# Fitting a helical minibinder to a β-sheet surface

An exposed β-sheet poses a mixed chemical problem: aromatic rings lie beside polar and charged groups, and covering one kind can strip water from the other. The target here, a gliding motility-associated C-terminal domain-containing protein from Ignavibacterium, presents such a surface to two helices of a 63-residue minibinder.

Target sequence: MKTIYGSLIITILLAVTVPAQQMYFCEGVTSDGYPLNSSDVFTIPKDGGYLYVLVKLSYSIECNKVTYFIYNVDSYGNKSFDNSFYQDVNRNFNWFWRQVTFYKPGLYEIEVYDCYDYKVASGRLRIQY

Starting binder: MSAYERMVSEFLKKIEKAKKEGKFSEEAEIMMNAVEILSEKDDEESKNLVQELMQIYMQVRAQ

This is the structural model for those sequences.
């Protein structure tokens, strides 16, 4: 057996791991939790527009409530606070969504925290007119 | 710092800026979000701020 190993072609398995996307920005969400027309760039009317923020986890949230933080991100990558709010969620679910309204163009970062103050999802999107 | 403490800190900074710049109408939705969050606490500082925010909100809405 060792002599056979000396003649074996060594196959290098290159595992390309793509990080699981935990947050989607989309135009809708299916009843089973899939994003519709997801993007990281959206165009809104000058009077404002909304989109769906979908959070998908590999585990049940185990909380009845989550917290959103929304930041503007400048050209240097510095975050400035925009808004924050709660969402009631089903503790047994591993995905949830809500509508979020935007009024001004810019680069935004959205972070979601569980009831233990752990960040469970984040993402960046660009809003334009 | 907890998510709650960060929310309170950030809303306070935003409210102070709006007071200084006279831009309350632009921040009315933000003020109501702050009221919702602060109302979950029963400490004296949070209660006083909720009362102040409600007064400002009512003034902005009346315009």
């Amino acid at each position: 057996m060792k002599t056979i190993y000396g003649s074996l072609i060594i196959t290098i398995l290159l595992a390309v791991t793509v990080p699981a996307q935990q947050m989607y920005f989309c135009e809708g969400v299916t009843s089973d939790g899939y994003p519709l027309n997801s993007s990281d760039v959206f165009t809104i009317p000058k009077d404002g527009g909304y989109l769906y923020v979908l959070v998908k986890l590999s585990y049940s949230i185990e909380c009845n409530k989550v917290t959103y933080f929304i930041y503007n991100v400048d050209s240097y990558g510095n975050k400035s606070f925009d808004n924050s709010f709660y969402q009631d969620v089903n503790r047994n679910f591993n995905w949830f969504w809500r509508q979020v309204t935007f009024y001004k163009p810019g680069l935004y970062e959205i972070e979601v925290y569980d009831c233990y103050d752990y960040k469970v999802a984040s993402g960046r999107l660009r809003i334009q007119y | 710092m907890s998510a709650y403490e960060r929310m309170v800190s950030e809303f306070l900074k935003k409210i102070e800026k709006a007071k200084k710049e006279g831009k309350f109408s632009e921040e009315a939705e933000i003020m109501m979000n702050a009221v919702e969050i602060l109302s979950e606490k029963d400490d004296e500082e949070s209660k006083n701020l909720v009362q102040e925010l409600m007064q400002i909100y009512m003034q902005v809405r009346a315009q």

All structures and outcomes here are computed predictions, with no affinity measurements behind them. Each mutant is compared with the parent, the best design so far. Replacements are always in the binder.

## The start of helix 1

What does A3T do, early in helix 1?

Result: The mutant ranks higher and becomes the parent. Alanine touches target F69 and hydrogen-bonds through the backbone to target D117. Threonine keeps both partners and adds packing against target Y113 and D117, plausibly because it offers a methyl group alongside a hydroxyl. Binder K14 also gains a salt bridge to target D82.

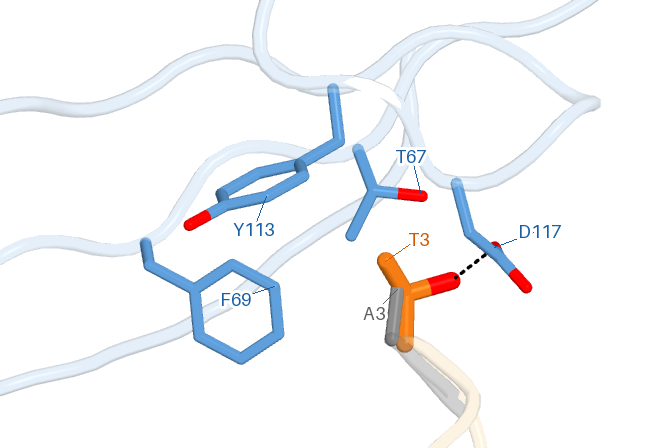
A3T, with the old side chain gray, the new one orange, and target T67, F69, Y113 and D117 blue. Throughout, dashed lines are the polar contacts of just the one model drawn; some don't hold up in repeat predictions, and the text doesn't count them.

How does S2K, just before helix 1, fare with R6F inside it?

Result: The rank is about the same, and the parent stays. F6 packs against target F69 and Y71 but gives up arginine's hydrogen bonds and its salt bridge to target E111. Position 2 stays peripheral, while binder M1 gains contacts. Gains and losses may cancel.

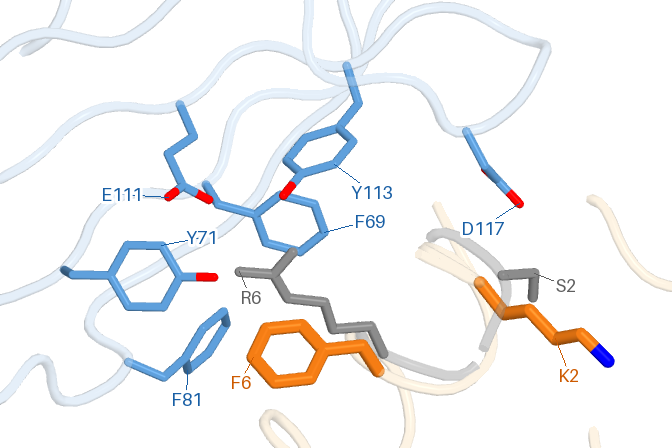
S2K and R6F with target F69, Y71, E111, Y113 and D117.

## Both helices across the strands

What follows from pairing S2T with I37P in helix 2?

Result: The pair is strongly disfavored by the calculation and is dropped. In the parent, S2 grazes target D117 and I37 rests on target F85 and Y86. The mutant cannot be placed reliably, and this comparison cannot separate the two replacements.

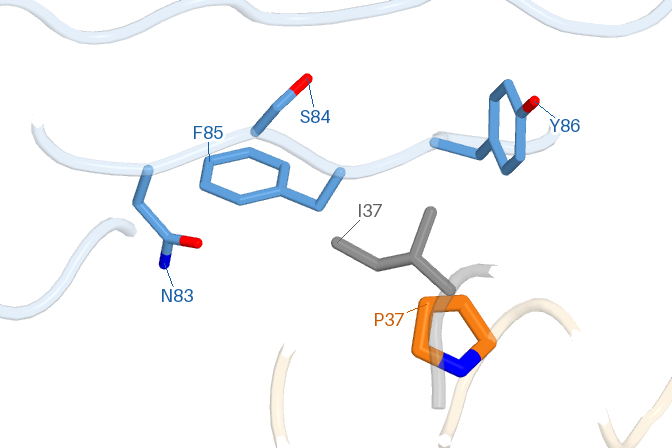
I37P laid onto the parent's pose, beside target N83, S84, F85 and Y86.

What about M7Y in helix 1 with E40L in helix 2?

Result: This mutant is far less likely to bind, by the model. M7 nestles among target T67, F69, S84 and Y86, and binder E40 also meets that tyrosine. No dependable complex emerges. A rigid ring may fit poorly where flexible methionine sits, but either replacement could be responsible.

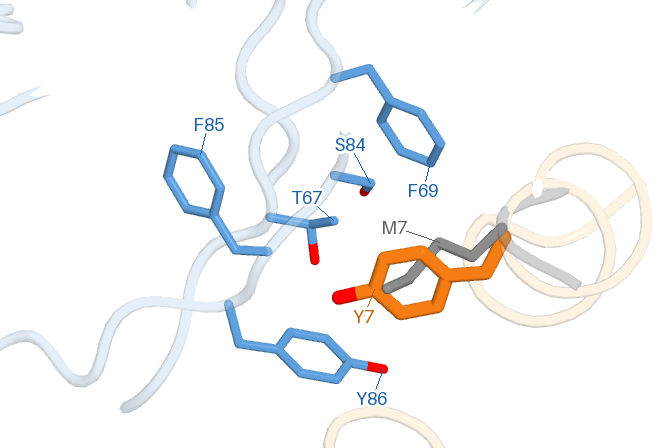
M7Y among target T67, F69, S84, F85 and Y86.

How does I37P fare alone?

Result: It ranks far lower, so proline alone suffices for a large loss in this parent. Isoleucine's packing on target F85 and Y86 gives way to an uncertain placement. Proline lacks a backbone NH and may unsettle helix 2 in this sequence.

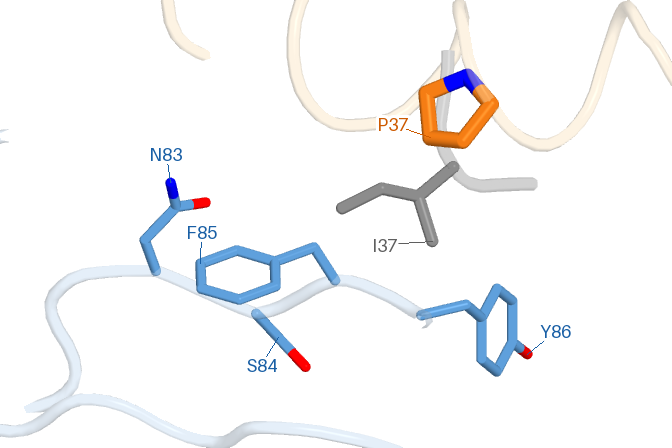
I37P superimposed on the parent's pose, near target F85 and Y86.

What happens with K14M, farther along helix 1?

Result: Predicted binding hardly changes, and the parent stays. Methionine retains contact with target F81 but loses lysine's salt bridge and hydrogen bond to target D82. Those polar links appear to add little, perhaps because water competes for them.

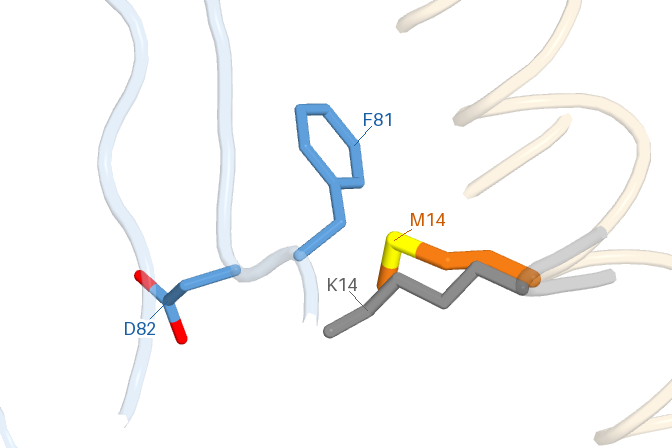
K14M beside target F81 and D82.

What is the effect of F11D, in the middle of helix 1?

Result: The replacement is expected to reduce affinity sharply. F11 lies against target F81 and S84, whereas the mutant finds no reliable position. Aspartate probably costs both the aromatic packing and the energy of dehydrating a charge.

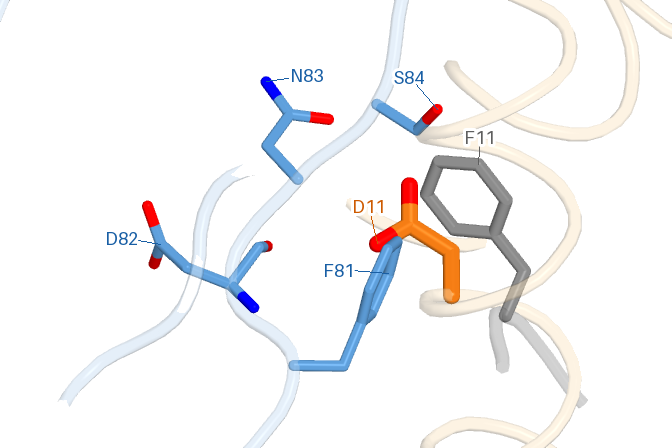
F11D laid onto the parent's pose, with target F81, D82, N83 and S84.

And the neighboring charge reversal, E10R?

Result: It is predicted to impair binding severely. E10 packs against target F81, and the arginine mutant has no trustworthy docking arrangement. Size or charge may matter, but E10 has no salt bridge to the target to lose, so the contacts leave the cause open.

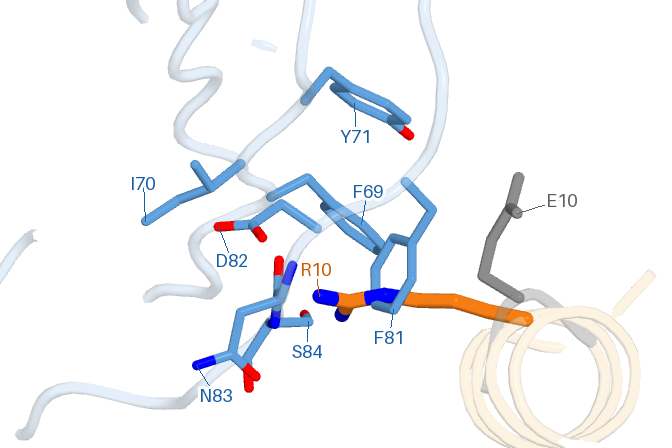
E10R overlaid on the parent's pose, near target F69, Y71 and F81.

## Helix 2 and the adjoining loop

What does E27A do in helix 2?

Result: The mutant is favored by the calculation and becomes the parent. Neither side chain contacts the target consistently, so the interface does not explain the gain. Alanine's preference for helices is one possible reason.

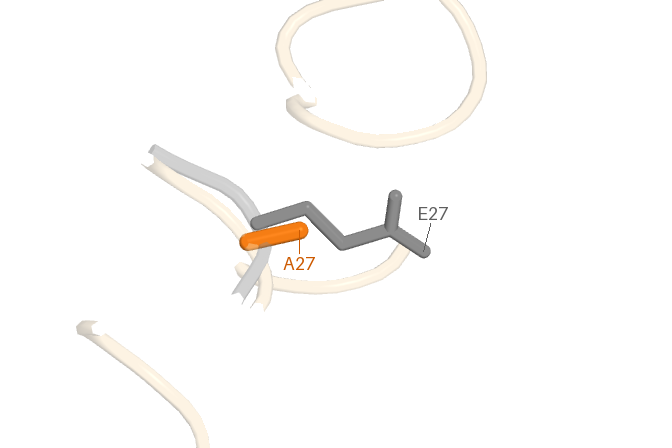
E27A, with no target residue near enough to draw.

How does K41R fare, in the loop after helix 2?

Result: It is expected to enhance affinity greatly and is carried forward. Lysine only brushes target Y86, while arginine packs against it and forms a hydrogen bond. Its flat guanidinium group likely suits tyrosine's ring and hydroxyl. Elsewhere, binder F11 and N33 gain packing on target N83, while binder M7 loses target S84 and Y86.

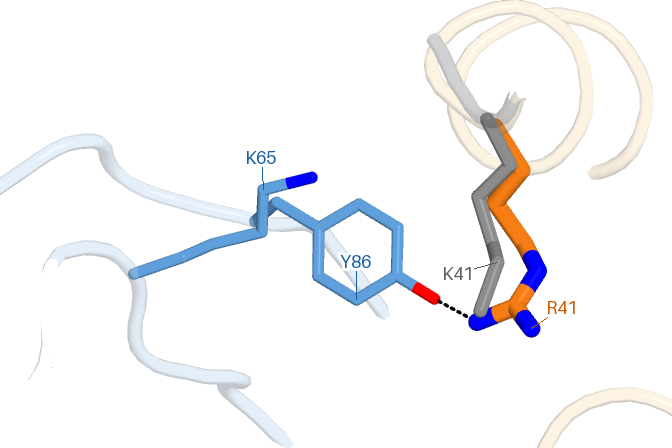
K41R beside target K65 and Y86.

What happens with I37E, back in helix 2?

Result: The mutant ranks far lower. I37 now spans target S84, F85 and Y86, and with glutamate the model settles on no convincing complex. A carboxylate is probably costly to bury against this largely aromatic patch.

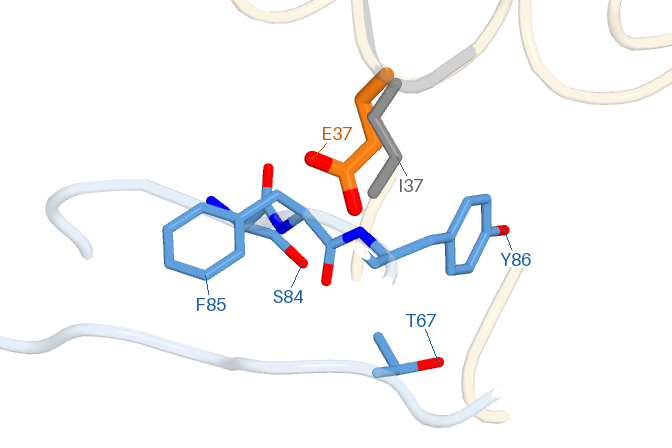
I37E placed on the parent's pose, with target T67, S84, F85 and Y86.

What comes of combining M31I and I37P, both in helix 2?

Result: This mutant is more likely to bind, by the model, and both replacements enter the parent. Position 31 has no lasting target contact before or after. P37 keeps target F85 and Y86 but loses S84, while binder M7 regains target S84 and Y86.

Proline's earlier penalty thus seems to depend on context. M31I, the inherited E27A and K41R, or some combination may accommodate it. Neither new replacement can be credited alone.

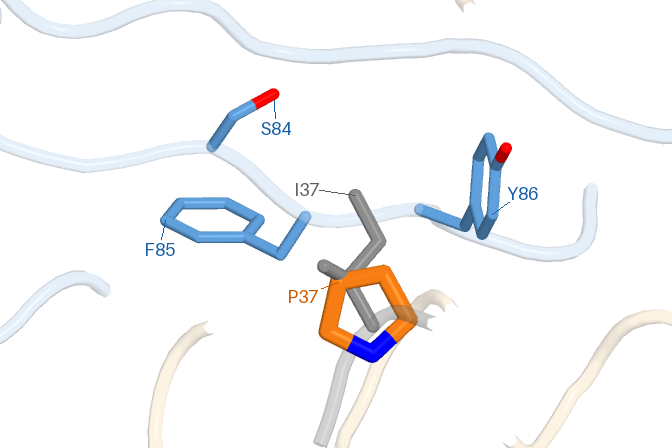
I37P against target S84, F85 and Y86.

## Polar contacts on the two helices

What does R6F do alone in helix 1?

Result: The rank holds about level, and R6 stays. Arginine packs on target F69 and Y113, hydrogen-bonds to the latter and pairs with target E111. Phenylalanine contacts target F69 and Y71, so aromatic packing apparently compensates for the lost polar bonds.

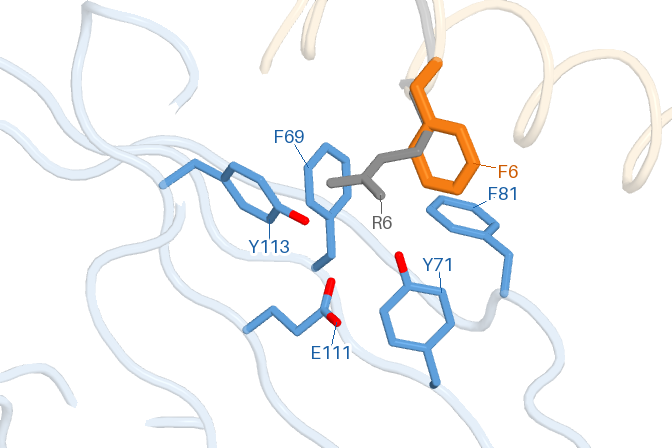
R6F among target F69, Y71, F81, E111 and Y113.

Does shortening a helix 2 side chain with N33S matter?

Result: Predicted binding is essentially unchanged, so the parent remains. Asparagine packs against target N83, while serine scarcely reaches target N83 and S84. That packing seems to contribute little.

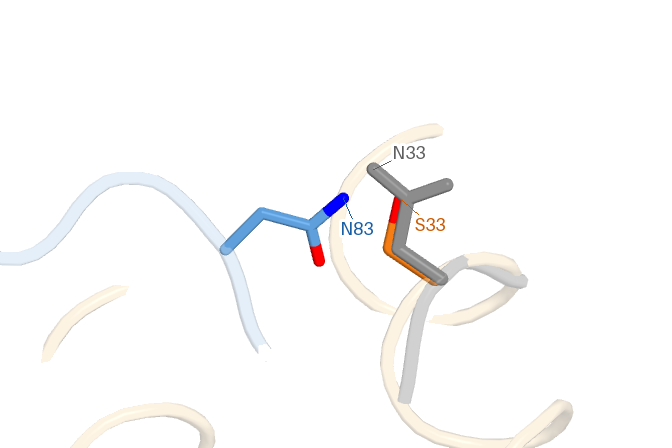
N33S beside target N83.

What about lengthening it with N33Q?

Result: The calculation has no clear preference, and N33 stays. Glutamine preserves both the amide and the contact with target N83, suggesting room for its extra length but no reward.

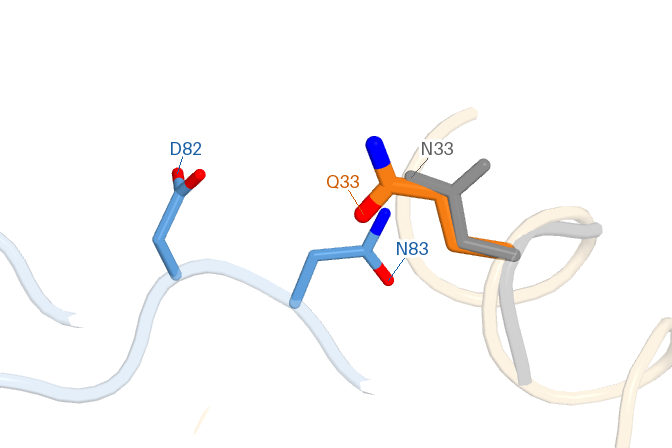
N33Q near target D82 and N83.

## Helix 1 around target F81

How does the hydrophobic exchange F11I fare?

Result: It is predicted to impair binding and is not kept. Isoleucine still meets target F81 but loses target S84, and binder N33 loses its packing on target N83. The smaller, branched side chain probably covers the strand less well than a flat ring.

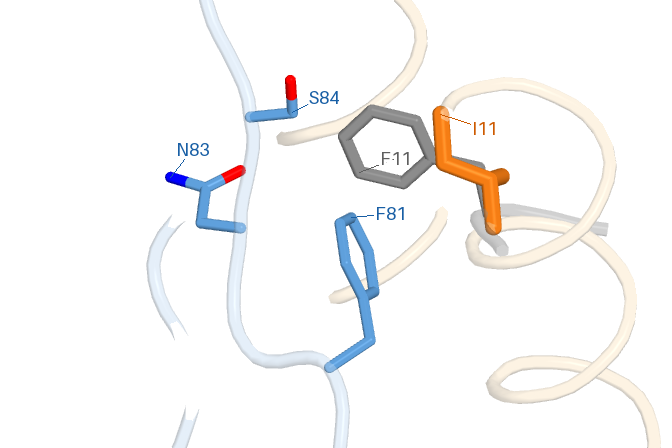
F11I with target F81, N83 and S84.

What does the neutral replacement K14Q do?

Result: The mutant ranks alongside the parent, which stays. Glutamine gives up lysine's links to target D82, but still packs on target F81 and hydrogen-bonds to its backbone. The salt bridge again looks dispensable.

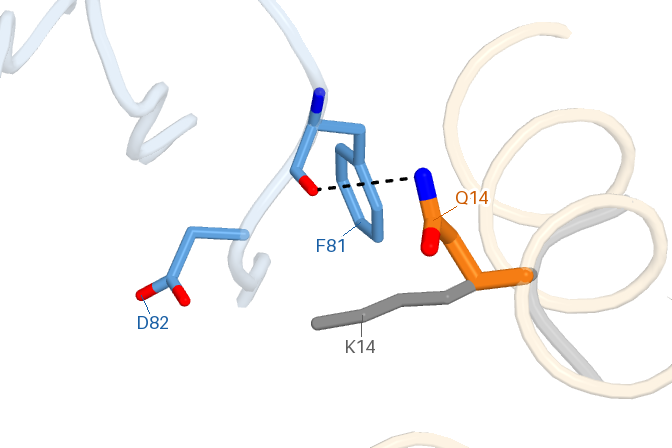
K14Q next to target F81 and D82.

What if K14E reverses the charge?

Result: Expected affinity is about the same, and K14 is retained. Glutamate loses the bonds to target D82 yet keeps contact with target F81. Every side chain tried here shares that packing, which may matter more than charge.

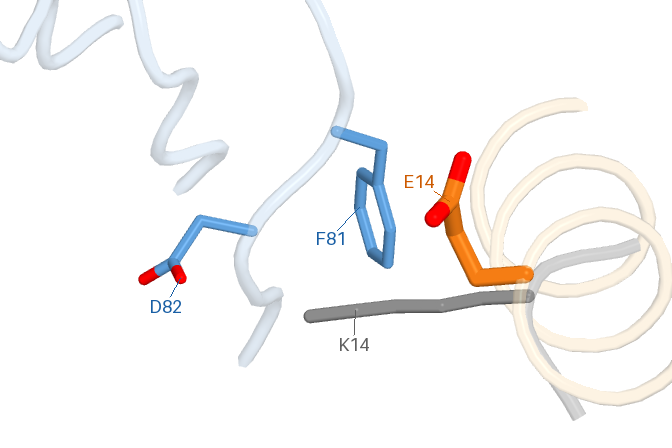
K14E alongside target F81 and D82.

## The whole interface

The best design carries A3T, E27A, M31I, I37P and K41R. It ranks far higher than the start, and its interface is predicted with confidence.

Final binder: MSTYERMVSEFLKKIEKAKKEGKFSEAAEIIMNAVEPLSERDDEESKNLVQELMQIYMQVRAQ

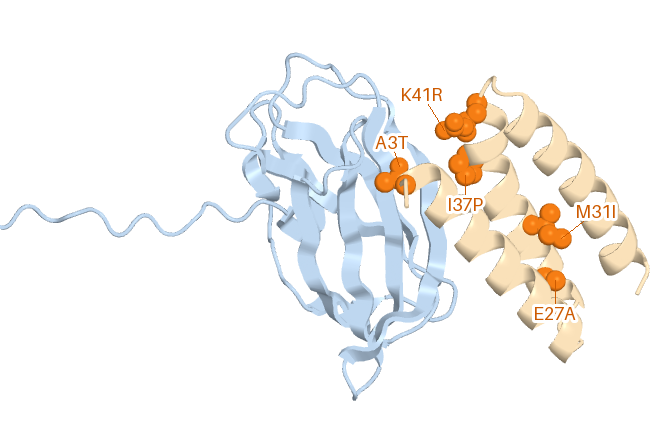
The final complex, with the target pale blue, the binder pale orange and side chains that differ from the start shown as orange spheres.

The predictions favor a binder that covers the target's aromatic rings and places hydrogen-bonding groups beside them. On helix 1, that means threonine at position 3 near target Y113 and D117, and phenylalanine at 11 over target F81 and S84. E10 is worth retaining, as are M7 and helix 2's E40, although those two are tested only together.

Around target Y86, the calculation favors arginine at binder position 41 and a nonpolar side chain at 37. Binder positions 6, 14 and 33 tolerate the alternatives tried, and alanine at 27 helps without steady target contact.

The predictions argue against acidic residues at 11 or 37, isoleucine at 11, arginine at 10, and M7Y combined with E40L. Proline at 37 calls for caution, since it is favored here only in the company of E27A, M31I and K41R.